Reshaping a nanobody against a phage head-tail connector protein

The starting design is a nanobody that lies across the helices and loops of a phage head-tail connector protein from Virgibacillus, making contact mainly through CDR2 and CDR3.

Target sequence: MEVTEVKNILNNQNIDEGYLSTAIPLFIDYANNYCNQSYEANELPGGVKVFVAKACEYNMQKVGLKSFRMGEVSYSYETDFPKTLKDYLKPYRRVGFN

Starting nanobody: QVQLVESGGGLVQPGGSLRLSCAASGSIFRLSAFGWYRQAPGKQRELVAHIGSRGNTYYADSVKGRFTISRDNAKNTVYLQMNSLKPEDTAVYYCNEFDISKLGGRPTSIKLYSSWGQGTQVTVSS

In silico complex, binder last:
């Protein structure tokens, strides 16, 4: 999966390429662990590519800063990607393991 | 906390080979992804190669077919085999570790949860 593919999926050509070069392989590794798969970067299914691109976008967001500034009674400390993102990976999950 | 020690850098002629090693010490090598990055003078640090916690690899286009990343979980060591070296490969090479279990969390975590070695110099010159 190339940096340009992420930019095209997100329709955003202004994303820092240095960031994407670092983020893409990490989110591929997340997807492989979630799915119990061993996809290489050049062999990703289309839905996994969409997950990786959207995970790159999600990781750029400053949602935690907004919640902090609003002074909410409890800060939501998100520990994982939202379900709507992980749903892109569900069709690729292999039966087997914890 | 993971500590990373790189070795294997040096001076080599164009067309030559080097093998870099990254010895990791810490509690969770198997749950970590690793990468080799490089920084030439006046340039930003760039990803060269990545190996995931499940062994999957990713390479920058400029090194595909010439460099091979590998990991030895028994020795807690990551390697970068560099073949057909070119003058443009001259840089300080850094090993990097990331705990995959921290992805997706907030605050945004890639930079915050990365660990880096001190670097090893690779110089490709006649």
């Amino acid at each position: 999966m190339e940096v340009t593919e992420v930019k095209n999926i997100l329709n955003n050509q202004n994303i820092d390429e240095g960031y994407l070069s670092t983020a893409i392989p990490l989110f591929i590794d997340y997807a492989n662990n979630y799915c119990n798969q061993s996809y290489e970067a050049n062999e990703l299914p289309g839905g996994v590519k969409v997950f990786v691109a959207k995970a790159c976008e999600y990781n750029m967001q400053k949602v935690g800063l907004k919640s902090f500034r609003m002074g909410e009674v409890s800060y939501s400390y998100e520990t994982d990607f939202p379900k709507t993102l992980k749903d892109y990976l569900k069709p690729y999950r292999r039966v087997g393991f914890n | 906390q993971v500590q990373l020690v790189e070795s294997g850098g040096g001076l080599v002629q164009p067309g030559g080979s080097l093998r870099l090693s990254c010895a990791a010490s810490g509690s969770i090598f198997r749950l970590s992804a690793f990468g080799w990055y490089r920084q030439a003078p006046g340039k930003q640090r760039e990803l060269v190669a990545h190996i995931g916690s499940r062994g999957n690899t990713y390479y920058a286009d400029s090194v595909k077919g010439r460099f091979t990343i590998s990991r030895d979980n028994a020795k807690n060591t990551v390697y970068l085999q560099m073949n057909s070296l070119k003058p443009e490969d001259t840089a300080v090479y850094y090993c990097n570790e990331f705990d995959i279990s921290k992805l997706g969390g907030r605050p945004t975590s890639i930079k915050l949860y990365s660990s880096w070695g001190q670097g090893t110099q690779v110089t490709v010159s006649s």

Numbering runs sequentially along each chain, without an antibody scheme. In the binder's CDR2, S53, R54 and N56 form hydrogen bonds along the target's stretch from D29 to E40. In CDR3, F98, L103 and I110 gather around target L26, while R106 reaches target E78. All structures and binding outcomes here are calculated, and would take experiments to confirm. Each variant is compared with the incumbent, the best design so far.

What happens if we change G to Q at position 105? Predicted binding is about the same. This CDR3 glycine only grazes target E78, T79 and D80. Glutamine settles against T79 without evident benefit, so the starting design remains the incumbent.

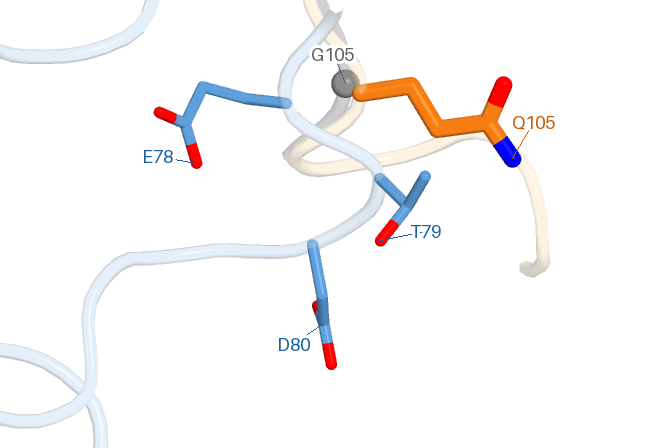
G to Q at position 105 beside target E78, T79 and D80, with the old side chain gray, the new one orange and target residues blue. These views use one predicted model apiece and draw its polar contacts as dashes; the discussion ignores those that don't recur across predictions.

How does a variant fare with S to T at position 53, N to H at 56, L to Y at 103 and T to S at 108? It scores below the incumbent. Originally, binder S53 hydrogen-bonds to target D29 and N33, binder N56 to target S38 and E40, and binder L103 rests on target L26, F27 and Y30. Binder T108 hardly participates. The variant cannot be placed reliably, so no single mutation can be blamed.

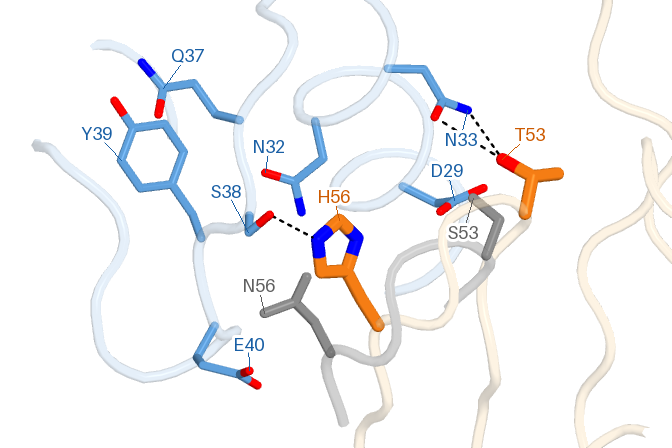
N to H at position 56 and S to T at 53, with target D29, N33, S38 and E40.

What about Y to F at position 58, F to Y at 98, L to Y at 103 and R to K at 106? Predicted binding is far weaker. The mutations reach binder Y58 over target P25, the packing around target L26, and the salt bridge to target E78. Each looks conservative, but together they may disturb too much. There is no trustworthy pose to show how.

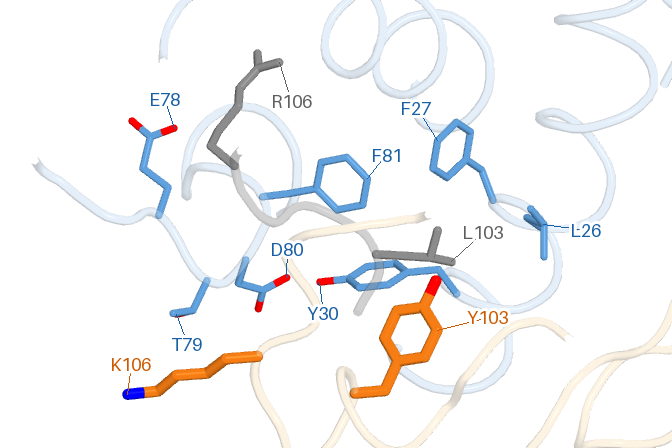
R to K at position 106 and L to Y at 103, laid onto the earlier pose near target L26, F27, Y30 and E78.

Does Y to H at position 58 make a difference? The variant scores about level with the incumbent and is not kept. In CDR2, the tyrosine covers target I24, P25 and A41, whereas histidine retains only P25. A smaller ring apparently suffices.

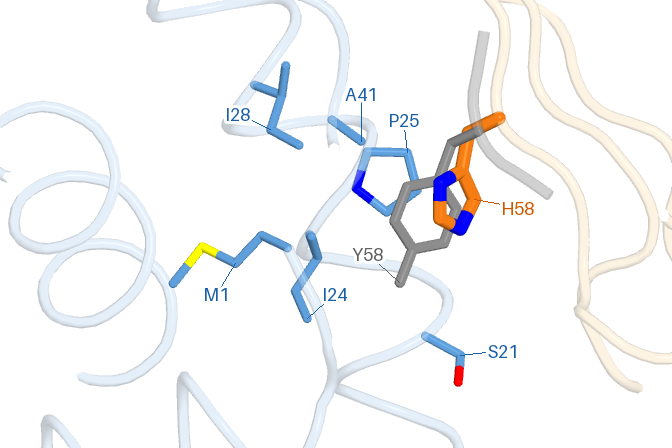
Y to H at position 58, with target I24, P25 and A41.

What follows from R to N at position 54? The result is a poorer predicted binder. Arginine lies along target N32, N33 and N36, hydrogen-bonding to N36 and the Q37 backbone. The shorter asparagine scarcely reaches this surface, and binder S53 also loses a hydrogen bond to target D29. Arginine's reach seems to outweigh any repulsion from nearby target R94.

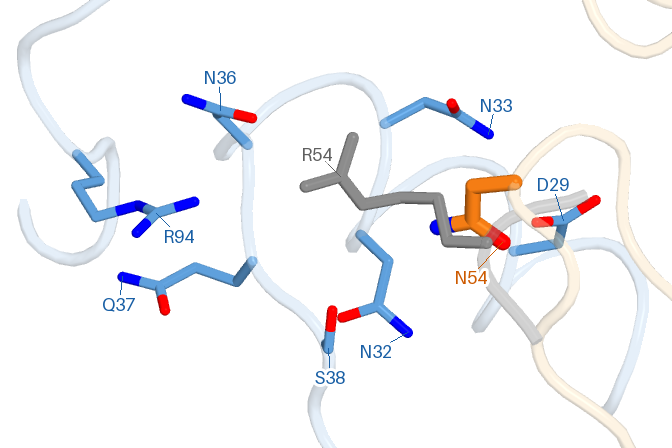
R to N at position 54, with target N32, N33, N36, Q37 and R94.

And if we change G to L at position 52? Predicted binding is weaker. This CDR2 glycine skims target D29, while leucine presses on P25 and D29. However, binder Y58 leaves target I24 and binder L103 leaves target Y30, suggesting that the added bulk unsettles the fit elsewhere.

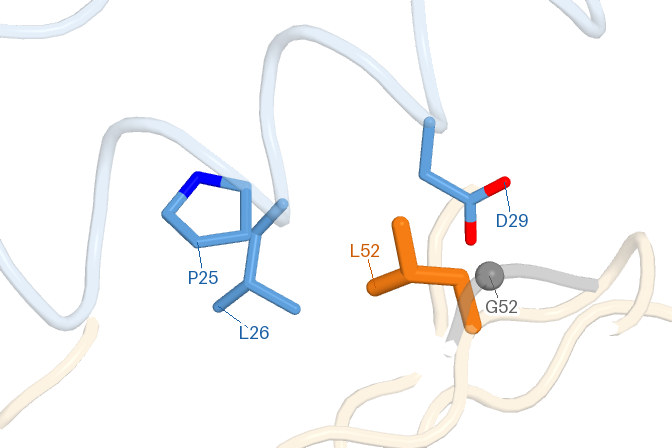
G to L at position 52, with target P25, L26 and D29.

Where does N to S at position 56 take us? This variant scores above the starting design and becomes the incumbent. Asparagine hydrogen-bonds to target E40 and the S38 backbone, whereas serine only brushes N32, Y39 and E40. These contacts do not explain the gain.

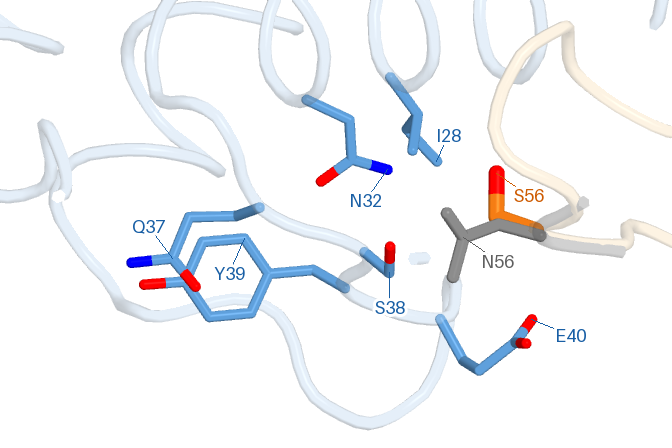
N to S at position 56, with target N32, S38, Y39 and E40.

With S56 carried forward, what does P to G at position 107 do? Predicted binding hardly moves, and proline stays. Its contact with target V63 gives way to backbone hydrogen bonds with target N59 and Q61. The cost of a more flexible CDR3 may offset those bonds.

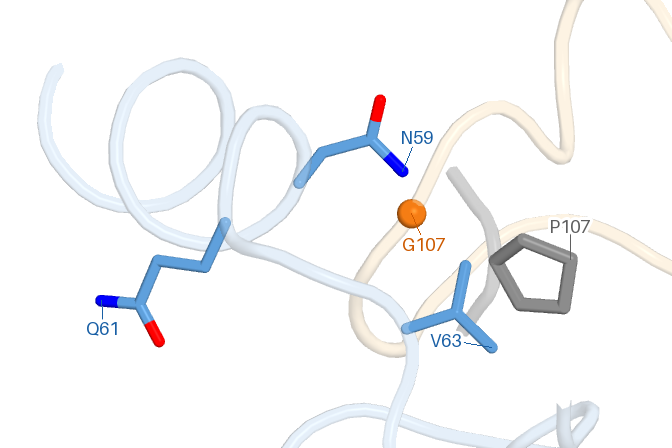
P to G at position 107 near target N59, Q61 and V63, with the old binder laid onto the new pose.

How about I to F at position 110? This is a better predicted binder, and the mutation is kept. Isoleucine in CDR3 sits against target T22, A23 and L26. Phenylalanine holds those contacts and adds target Y19, so the larger ring plausibly covers more of this mostly nonpolar helical surface.

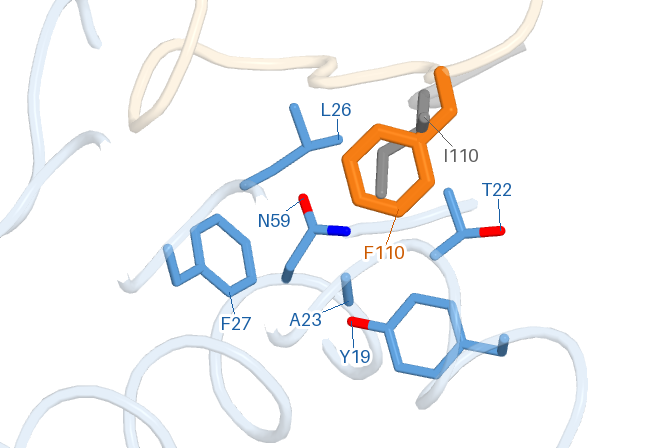
I to F at position 110, with target Y19, T22, A23 and L26.

What comes of F to W at position 98? The variant roughly ties with the incumbent, which stands. Both rings lean on target L26. Tryptophan also reaches target T22, and binder R106 gains a hydrogen bond to the target's Q61 backbone, yet neither addition brings a clear advantage.

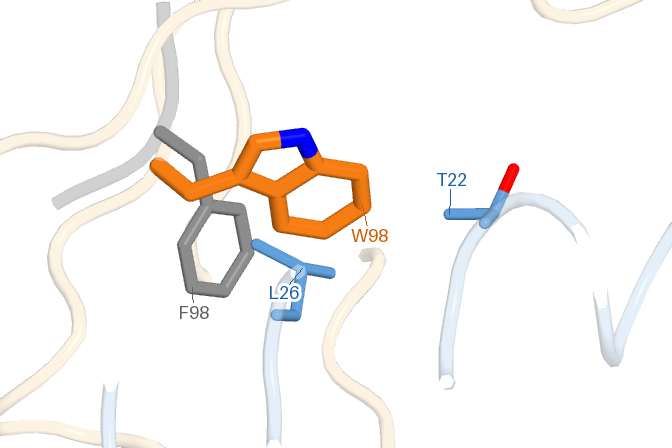
F to W at position 98, with target T22 and L26.

What if we combine R to S at position 30, R to Y at 54, F to L at 98 and G to A at 104? The variant scores far below the incumbent. Binder R30 in CDR1 has no stable contact, but R54 bonds to target N36 and Q37, F98 meets target L26, and G104 lies near target T79 to F81. Losing R54 probably contributes, given its earlier replacement, although no dependable pose emerges and the effects cannot be separated.

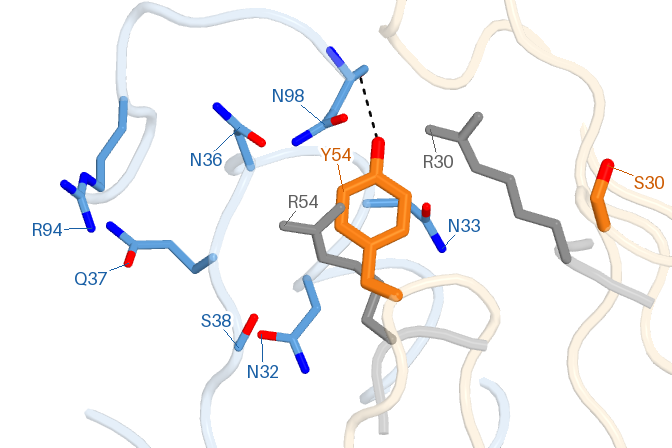
R to Y at position 54 and R to S at 30, with target N32, N33, N36, Q37 and R94.

What should we expect from A to S at position 33, S to V at 56, F to W at 98 and S to R at 101? Predicted binding is stronger, and all four mutations pass into the new incumbent. Binder S56, by now modelled with hydrogen bonds to target N32 and the Y39 backbone, becomes a valine nestled against target S38, Y39 and E40. Binder S33 in CDR1 remains peripheral, W98 stays on target L26, and R101 finds no lasting partner. Elsewhere, binder R106 gains target V63 while binder L103 loses target F27. Valine's packing may help, but the credit belongs to the set.

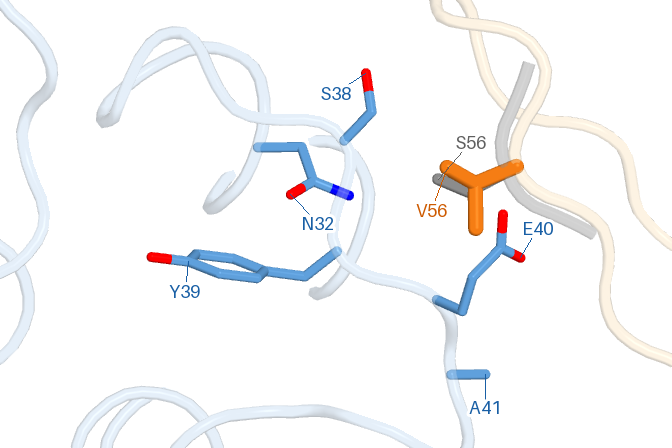
S to V at position 56, with target N32, S38, Y39 and E40.

What is the effect of F to G at position 110? It gives a poorer predicted binder. The ring now rests on target Y19, and glycine offers nothing in its place. Binder R106, P107 and T108 also lose packing contacts, which suggests that F110 helps position the neighbouring stretch of CDR3.

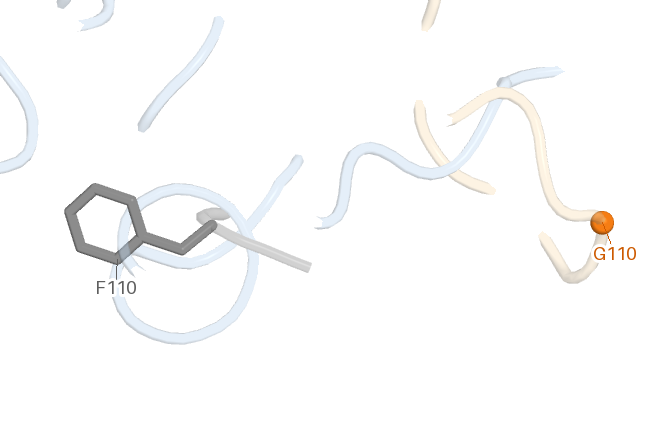
F to G at position 110, with the old binder laid onto the new pose.

How does I to T at position 100 compare? It scores below the incumbent. This CDR3 isoleucine now lies against target N33, whereas threonine meets target D29. The smaller, more polar side chain may bury less surface, and it gains no hydrogen bond in return.

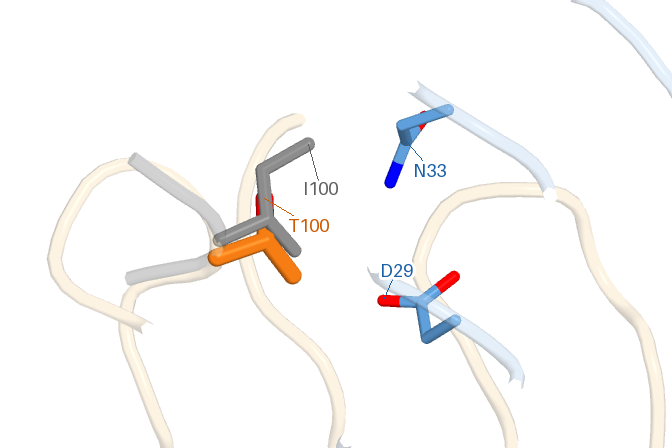
I to T at position 100, with target D29 and N33.

What happens with S to W at position 53, Y to I at 58, G to A at 104 and R to D at 106? Predicted binding is much weaker, and the pose shifts. Binder W53 touches target N33 but lacks serine's hydrogen bonds, I58 gives up target M1 and I24, and A104 remains marginal. Binder R106 hydrogen-bonds to target Y58 and Q61 and forms a salt bridge with E78, whereas aspartate only grazes E78 and shares its negative charge. That reversal is a plausible contributor, though it is not tested alone.

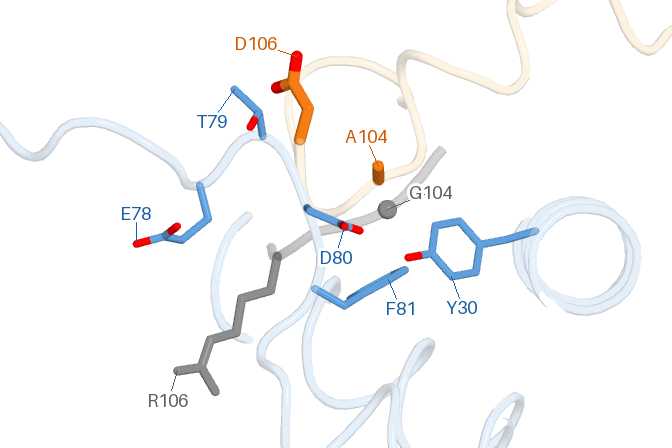
R to D at position 106 and G to A at 104 near target Y30 and E78 to F81, with the old binder laid onto the new pose.

What does G to Y at position 104 do? The variant scores below the incumbent. Glycine sits lightly against target Y30 and E78 to F81, and tyrosine merely brushes Y30 and D80. Meanwhile binder R106 loses its packing on target Y58 and V63 and its backbone bond to E78. The loop may be unable to house a large ring without rearranging.

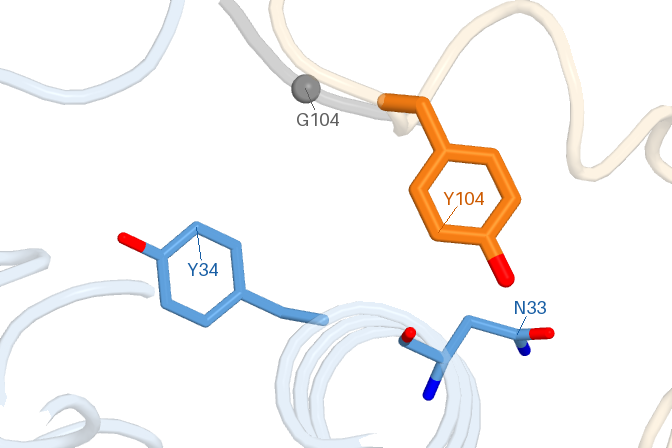
G to Y at position 104 near target N33 and Y34, with the old binder laid onto the new pose.

The best design overall therefore carries A to S at position 33, N to V at 56, F to W at 98, S to R at 101 and I to F at 110. It is a far better predicted binder than the start, with a confidently modelled interface.

Final nanobody: QVQLVESGGGLVQPGGSLRLSCAASGSIFRLSSFGWYRQAPGKQRELVAHIGSRGVTYYADSVKGRFTISRDNAKNTVYLQMNSLKPEDTAVYYCNEWDIRKLGGRPTSFKLYSSWGQGTQVTVSS

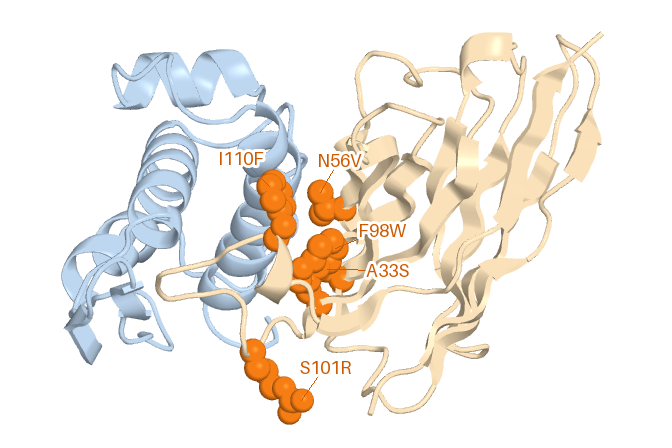
The final complex, with the target pale blue, the binder pale orange and side chains that differ from the start as orange spheres.

So what does this target want from a binder? In CDR2, the predictions favor a long, hydrogen-bonding arginine at 54 facing target N36 and Q37, and serine over asparagine at 56, with valine there in the best combination. In CDR3, they favor isoleucine over threonine at 100 and an aromatic ring at 110 near target Y19. They also favor designs that keep S53 bonded to target D29 and N33, L103 and a ring at 98 on target L26, and R106 paired with target E78, although positions 53, 103 and 106 change only in groups.

Binder positions 58, 98, 105 and 107 tolerate the single mutations tried. The predictions argue against bulk at the binder's G52 and G104, against shortening its R54 or F110, and against replacing several of its hydrogen-bonding residues at once.